Q: The target is an HPt domain-containing protein from Saprospiraceae.

Target sequence: MEPSIDLTYIRRMAYMDDLLMVELLQNWVFDVNERIIFMEQAIQNNKSHHFFKIIHEIKTSFLIIGSGHGLKYCEFLMLNLSNGETLTHQDILKLKDIYTEIVQTIAIQKLNLKLI

Starting minibinder: DIIKALKRLYESLKEAREAVQEELRKLRKRKKKDGNDEEIEEQIKQLEKEEDRLDAAMYVIKNILDILEKRLKR

A model of the two together, with the target as the first chain:
Amino acid sequence: MEPSIDLTYIRRMAYMDDLLMVELLQNWVFDVNERIIFMEQAIQNNKSHHFFKIIHEIKTSFLIIGSGHGLKYCEFLMLNLSNGETLTHQDILKLKDIYTEIVQTIAIQKLNLKLI
Amino acid sequence: DIIKALKRLYESLKEAREAVQEELRKLRKRKKKDGNDEEIEEQIKQLEKEEDRLDAAMYVIKNILDILEKRLKR
């Protein structure tokens, strides 16, 4: 069983401060959701010149949260874009599934921090 | 002051990121001219990983700065 995220990096940056950690995770959740919305809008409006940059930003977000699955999927999409392929609605649905699973994991982690 | 130190770190990371981006530009230009060269490909891959790490660090430092500055508004 692989962990969906690895919080080692972000805990190190938070200097083991649980309150700062919670705020960083909340910011992460909001920021990535906004990036996904921008990507959906870019696909709907055929603004393909934005695709590579938006995917790269989301890839960096998955790196921060330690999501190997998310990181690999973004790398796959970026390779396809480099080969002249485009982004589809199905690509976004898979990205949303990965994001949603991470959000659920984060919610559990935040609950554990508050109970301690 | 921790906020001033973090701002200096952020600017240092930004400068490092710009240097990595410039080196990537040079390597990608050479790849275009020279074709398939496994050494250049590996160098590009390593620099792309470094750029990713710098992006991640800059994001987290910026968020920490924003949080700490909000705490000082009181």

A: All structures and binding effects discussed here are computed, not measured.

Q: Does Ile64 to Ser, in the binder's second helix, hurt or help binding?

A: It is predicted to hurt badly. Ile64 rests against the target's Met13, Leu20 and Leu24, and with serine the binder has no reliable pose. A small polar side chain probably leaves that greasy patch uncovered. The starting design remains the template, the best design so far.

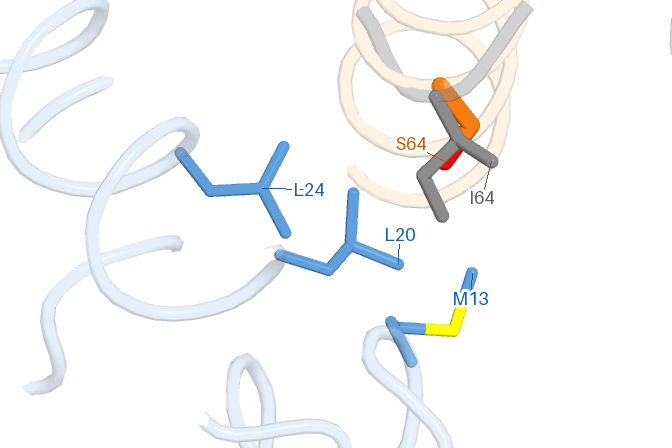
Ile64 to Ser laid onto the template's pose, with the old side chain gray, the new one orange, and target Met13, Leu20 and Leu24 blue. Each close-up shows one of several predicted models, with close polar atoms joined by dashes; only those that persist from model to model count as bonds in the text.

Q: True or false: Ile67 to Tyr would favor binding.

A: False; it is predicted to disfavor binding. Ile67 fits against the target's Leu20, Glu23 and Leu24, whereas the tyrosine candidate cannot be placed with confidence. The ring may be the wrong shape for that space.

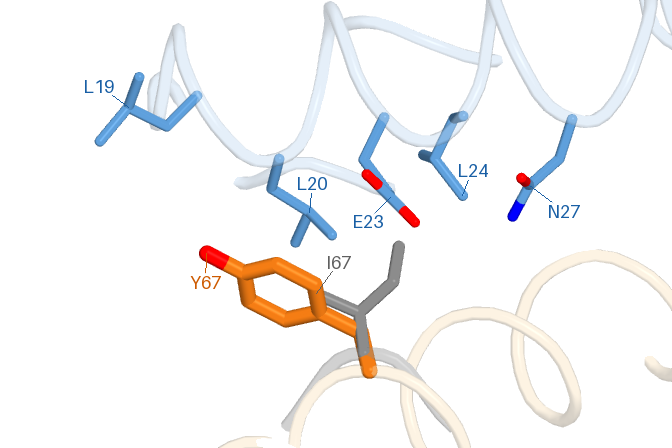
Ile67 to Tyr near target Leu20, Glu23 and Leu24.

Q: Tighter or looser binding after Arg71 to Trp?

A: Tighter, in the prediction. Arginine only grazes the target's Asp17, Leu19, Leu20 and Glu23. Tryptophan settles onto the two leucines, which likely suit a broad nonpolar ring better than a charge. This candidate becomes the template.

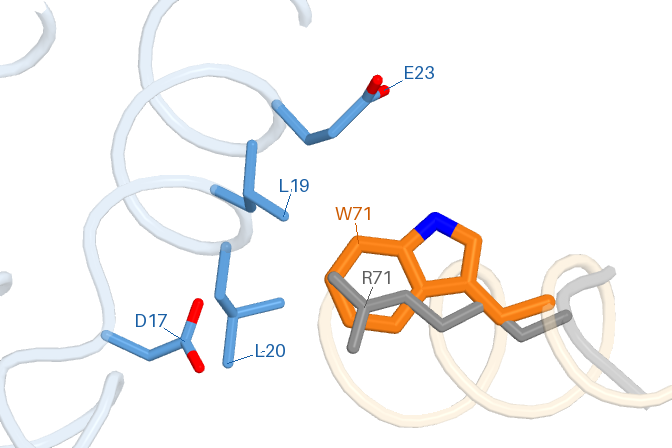
Arg71 to Trp near target Asp17, Leu19, Leu20 and Glu23.

Q: Does Trp71 to Tyr hurt or help?

A: It is expected to hurt. Tyrosine forms a hydrogen bond with the target's Glu23 but gives up the packing on Leu19 and Leu20. Covering those leucines seems to be worth more, so Trp71 stays.

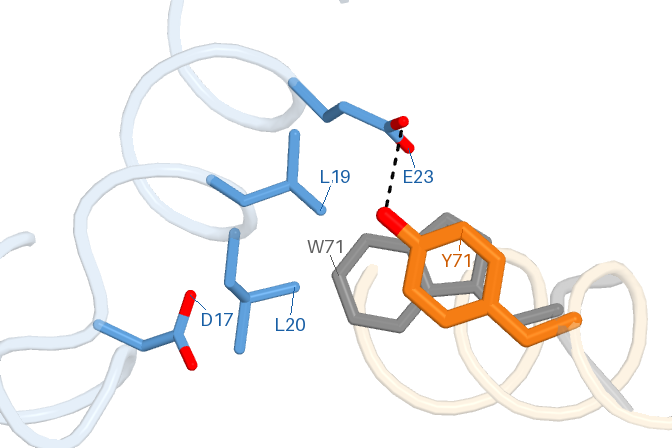
Trp71 to Tyr near target Leu19, Leu20 and Glu23.

Q: True or false: Asp52 to Glu would improve on the template.

A: False; predicted binding weakens. Both acids form a salt bridge with the target's Lys59, but glutamate lacks aspartate's hydrogen bond to the target's His56. The charge is unchanged, so the extra length may be what fits poorly.

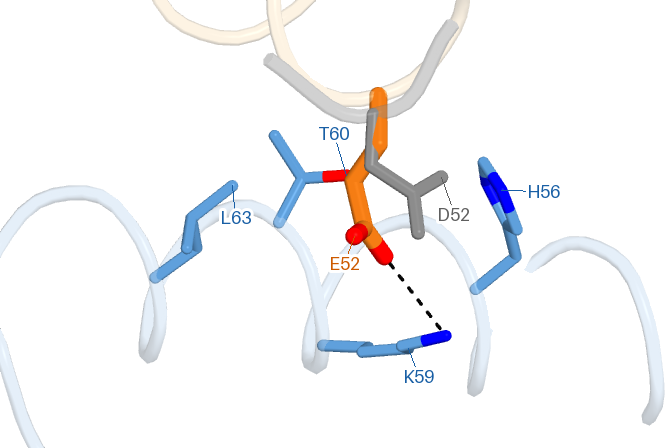
Asp52 to Glu near target His56 and Lys59.

Q: Tighter or looser after Tyr59 to Trp?

A: Tighter, as modelled. Tyrosine lies against the target's Asp31 and Ile64 and donates a hydrogen bond to Asp31. Tryptophan keeps that bond and the Ile64 contact, and also reaches Asn27 and Trp28. The wider ring apparently outweighs two losses nearby: binder Val60 leaves target Ile64, and binder Ile64 leaves target Met13. Trp59 joins the template.

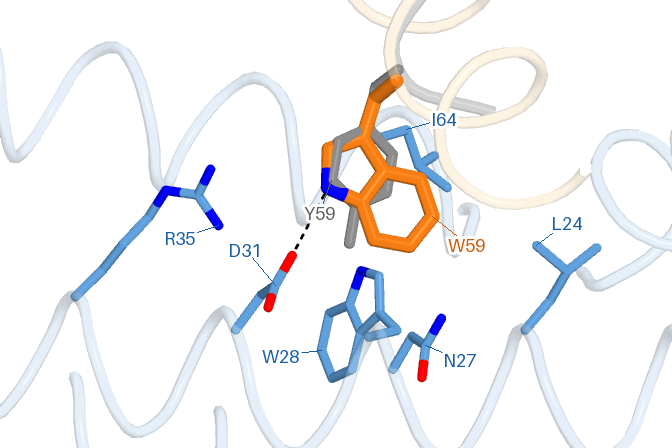
Tyr59 to Trp near target Asn27, Trp28, Asp31 and Ile64.

Q: Do Arg53 to Gln and Ala56 to Pro together hurt or help?

A: They are predicted to help, and both enter the template. Alanine touches only the target's Ile64, while proline nestles among its Tyr9, Thr60, Leu63 and Ile64. Arg53 merely brushes target Leu63, and glutamine makes no lasting contact. Binder Asp52 trades its hydrogen bond to target His56 for packing on Leu63. Proline often strains a helix, but its compact ring may fill this hollow well. Still, neither mutation is tested alone, so the credit belongs to the pair.

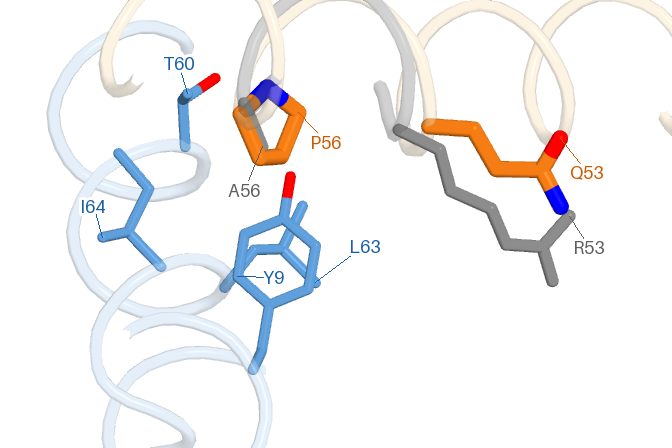
Ala56 to Pro and Arg53 to Gln near target Tyr9, Thr60, Leu63 and Ile64.

Q: True or false: Lys70 to Arg would favor binding.

A: False; predicted binding is about the same. Either side chain forms a salt bridge with the target's Glu23, so the two positive charges look interchangeable. The template keeps lysine.

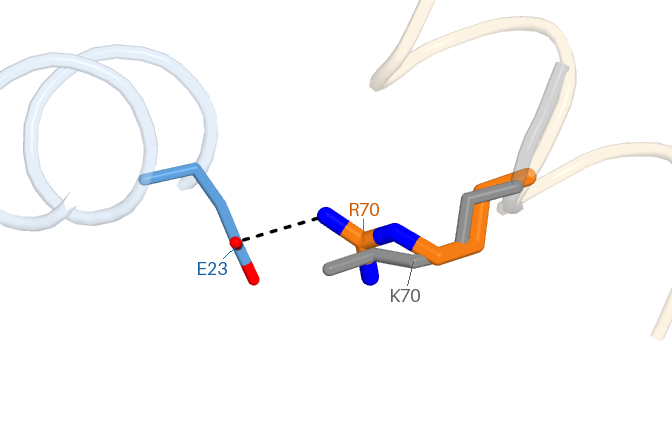
Lys70 to Arg beside target Glu23.

Q: Tighter or looser with Asp52 to Val and Ile64 to Tyr?

A: Much looser, by prediction, with no dependable pose. Valine cannot reproduce Asp52's salt bridge to the target's Lys59, and tyrosine may crowd the target's Leu20 and Leu24, where isoleucine fits. Either change, or both, could be responsible.

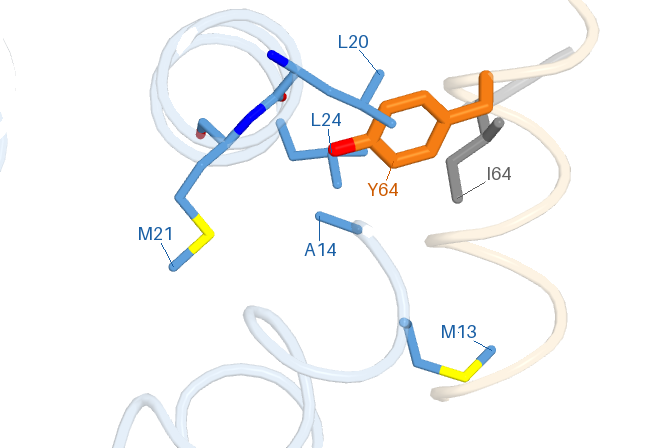
Ile64 to Tyr laid onto the template's pose, near target Met13, Leu20 and Leu24.

Q: Does Asn63 to Tyr hurt or help?

A: The prediction is that it hurts. Asparagine's hydrogen bond to the target's Asn27 gives way to packing on Leu24, Asn27 and Asp31, plus a hydrogen bond to Asp31. But binder Trp59 shifts from target Asn27 and Trp28 toward Arg35, Glu57 and Thr60, and binder Pro56 loses target Ile64. The new ring seems to gain its contacts by displacing a well-placed neighbor.

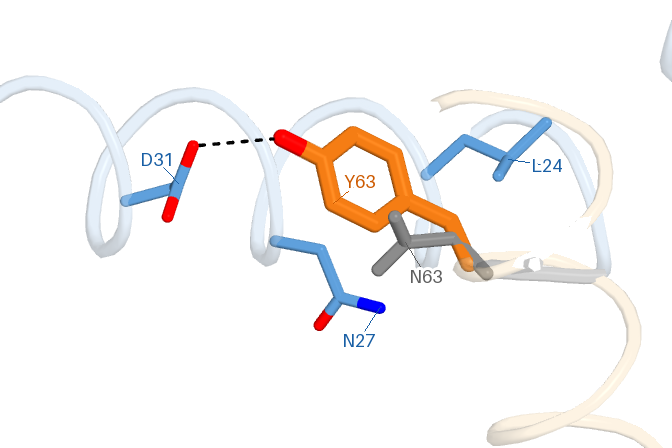
Asn63 to Tyr near target Leu24, Asn27 and Asp31.

Q: True or false: Asp52 to Thr with Pro56 to Lys would favor binding.

A: False; the pair is expected to disfavor it. Threonine loses the salt bridge to the target's Lys59 and hardly reaches Leu63. Lysine keeps proline's contacts with target Tyr9, Leu63 and Ile64, but not Thr60. Binder Trp71 picks up target Glu23, apparently too little to compensate. The cost cannot be divided between the two mutations.

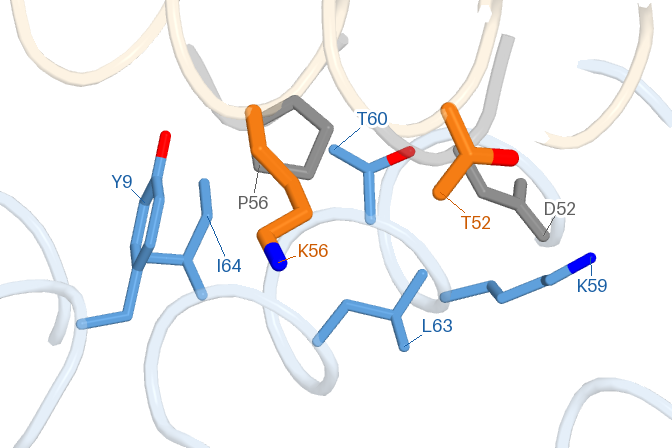
Pro56 to Lys and Asp52 to Thr near target Tyr9, Lys59, Thr60, Leu63 and Ile64.

Q: Tighter or looser after Leu68 to His?

A: Neither, really, in the prediction. Leucine has no consistent contact with the target. Histidine reaches its Tyr15 and Leu20, and binder Trp71 adds a contact with Glu23. Why these bring no gain is unclear, and Leu68 stays.

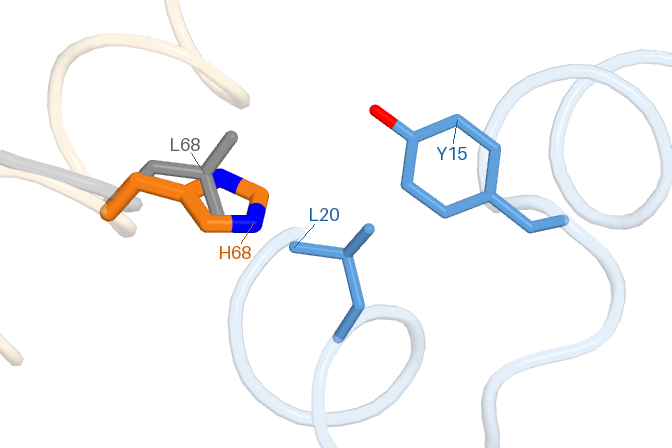
Leu68 to His near target Tyr15 and Leu20.

Q: Do Asp55 to Tyr and Pro56 to Thr hurt or help?

A: They are predicted to hurt a great deal. Tyrosine keeps aspartate's contact with the target's Thr60 and adds a hydrogen bond to Arg35, while binder Asp52 regains its bond to target His56. Threonine, however, holds only target Leu63 and Ile64, losing proline's Tyr9 and Thr60. Poorer filling of that hollow is one possible cause, and the tyrosine's bulk is another.

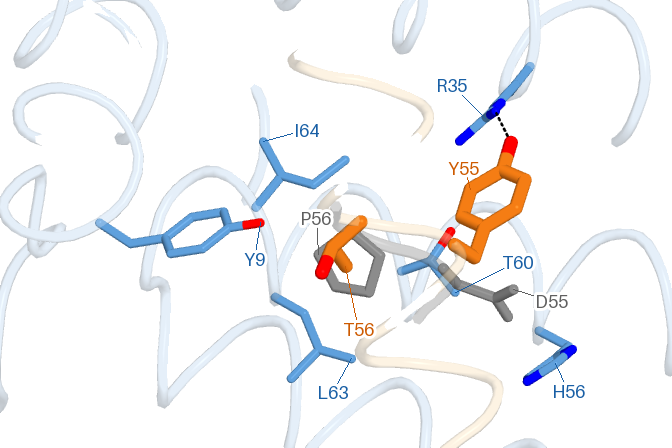
Pro56 to Thr and Asp55 to Tyr near target Tyr9, Arg35, Thr60, Leu63 and Ile64.

Q: True or false: Glu51 to Asp with Ile64 to Val would favor binding.

A: False; computed binding is weaker. Glu51 leans on the target's His56, which aspartate scarcely reaches. Valine still meets target Leu20 and Leu24, though with less bulk than isoleucine, and binder Asp55 gains a hydrogen bond to target Thr60. Each mutation removes a carbon, and either may loosen the fit.

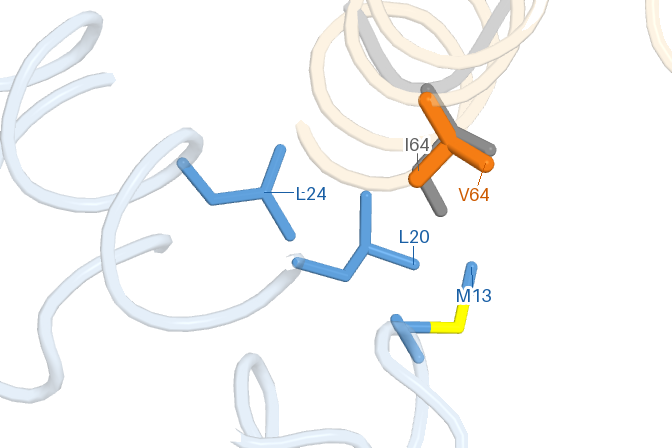
Ile64 to Val near target Met13, Leu20 and Leu24.

Q: Tighter or looser with Asp55 to Ser and Asn63 to His?

A: Neither; the prediction hardly moves. Serine keeps the contact with the target's Thr60. Histidine preserves the hydrogen bond to target Asn27 and also packs against it, while binder Trp59 loses its bond to target Asp31. Gains and losses may cancel, and the template is unchanged.

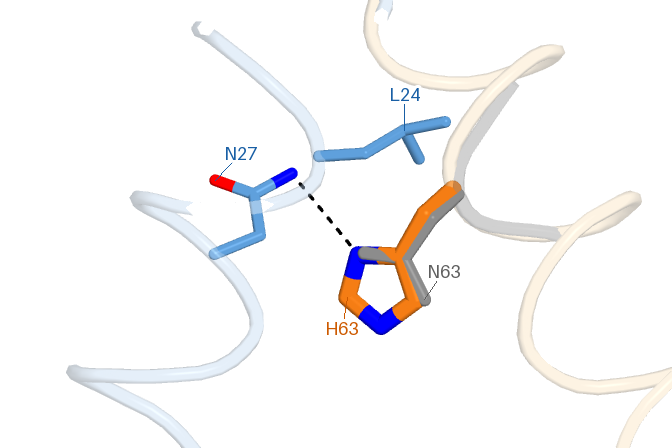
Asn63 to His near target Leu24 and Asn27.

Q: Does Ile67 to Leu hurt or help?

A: It hurts predicted binding. Of isoleucine's target partners, Leu20, Glu23 and Leu24, leucine retains only Glu23, and binder Trp71 also slips off Leu20. These side chains are the same size but branch differently, which suggests that shape matters here, as with the earlier tyrosine.

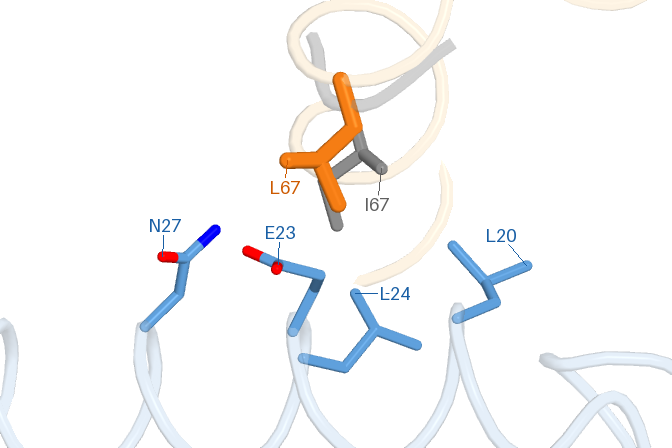
Ile67 to Leu near target Leu20, Glu23 and Leu24.

Q: True or false: Glu18 to Ala would favor binding.

A: False; binding is predicted to be essentially unaffected. This position is in the binder's first helix, and neither side chain makes steady contact with the target. The template keeps Glu18.

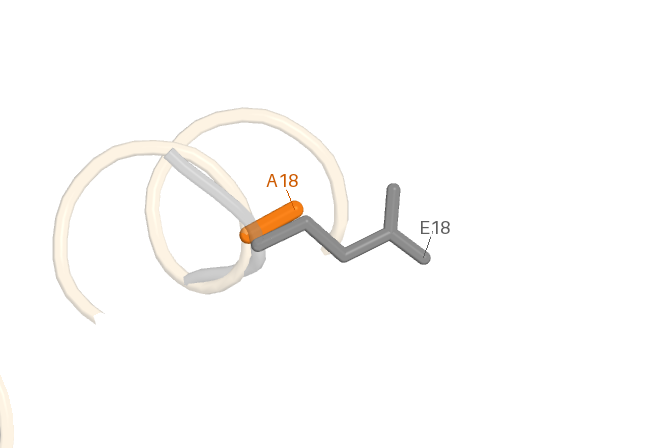
Glu18 to Ala, with no target residue close enough to be drawn.

Q: Tighter or looser after Trp59 to Glu?

A: Far looser, as computed, and the binder's placement becomes uncertain. Glutamate has no ring to lay against the target's Asn27, Trp28 and Ile64. It also puts a negative charge near target Asp31, probably turning a hydrogen bond into repulsion.

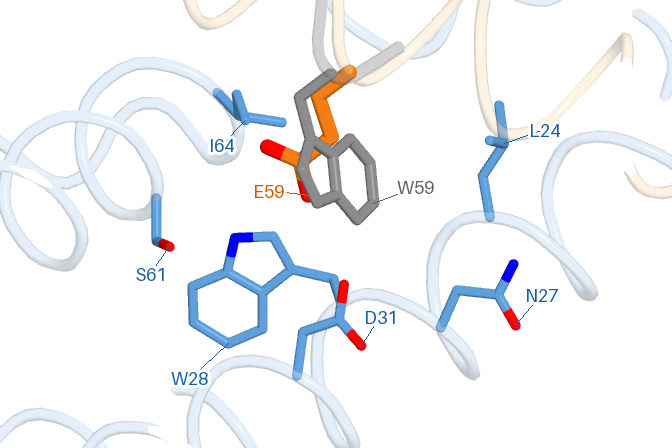
Trp59 to Glu laid onto the template's pose, near target Asn27, Trp28, Asp31 and Ile64.

Q: Does Val60 to Trp hurt or help?

A: It is predicted to hurt severely. Valine packs against the target's Met13. Tryptophan does too, adding a hydrogen bond to the Met13 backbone and contact with Tyr15, but binder Ile61 loses Met13. That alone hardly explains so large a drop; the ring may be too bulky for the middle of the interface.

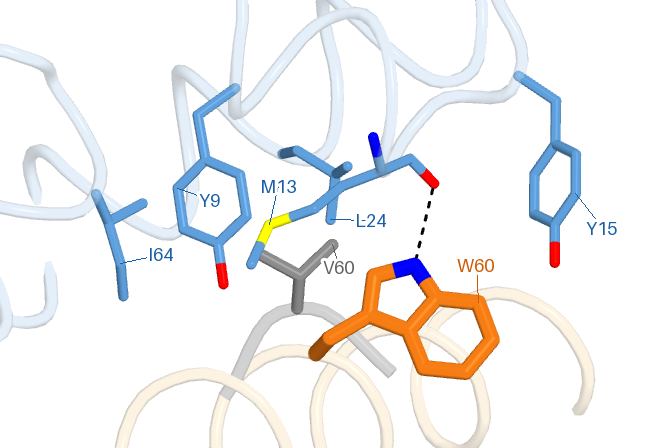
Val60 to Trp near target Met13 and Tyr15.

Q: Which design is best overall?

A: The template with Arg53 to Gln, Ala56 to Pro, Tyr59 to Trp and Arg71 to Trp. Its interface is modelled with confidence, and it is predicted to bind far better than the starting design.

Final sequence: DIIKALKRLYESLKEAREAVQEELRKLRKRKKKDGNDEEIEEQIKQLEKEEDQLDPAMWVIKNILDILEKWLKR

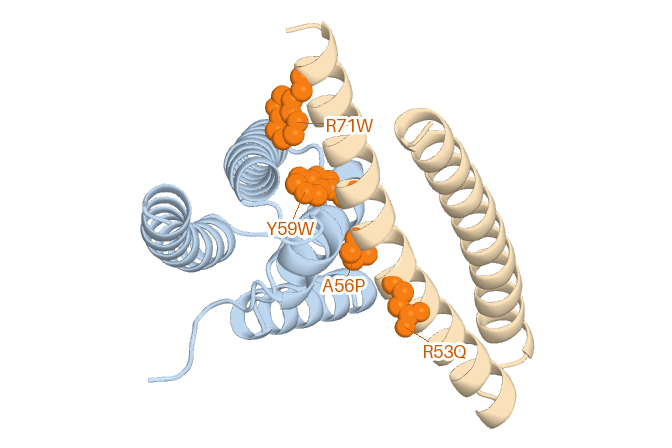
The final complex, with the target pale blue, the binder pale orange, and side chains that differ from the start as orange spheres.

Q: What does this target want from a binder?

A: The predictions favor a single helix with closely fitted nonpolar side chains along one face. In the middle, binder Val60 and Ile61 cover target Met13, while Ile64 and Ile67 cover Leu20 and Leu24. Tryptophan is favored on either side: at binder position 71 over target Leu19 and Leu20, and at 59 against Asn27, Trp28 and Ile64, with a hydrogen bond to Asp31. Binder Pro56, which arrives together with Gln53, fits among target Tyr9, Thr60, Leu63 and Ile64.

Polar contacts complete the modelled interface. Binder Asp52 pairs with target Lys59, lysine or arginine at 70 pairs with Glu23, and Asn63 bonds to Asn27. The backbone of binder Ala57 bonds to target Tyr9, while Glu51 and Asp55 rest on target His56 and Thr60.

The predictions argue against large rings at binder positions 60, 63 and 67, leucine at 67, serine at 64, and glutamate at 52 or 59. Every candidate that replaces binder Asp52, Pro56 or Ile64 fares worse, though often alongside a second mutation. Extra contacts are no guarantee of better predicted binding, especially when they cost a neighbor its own.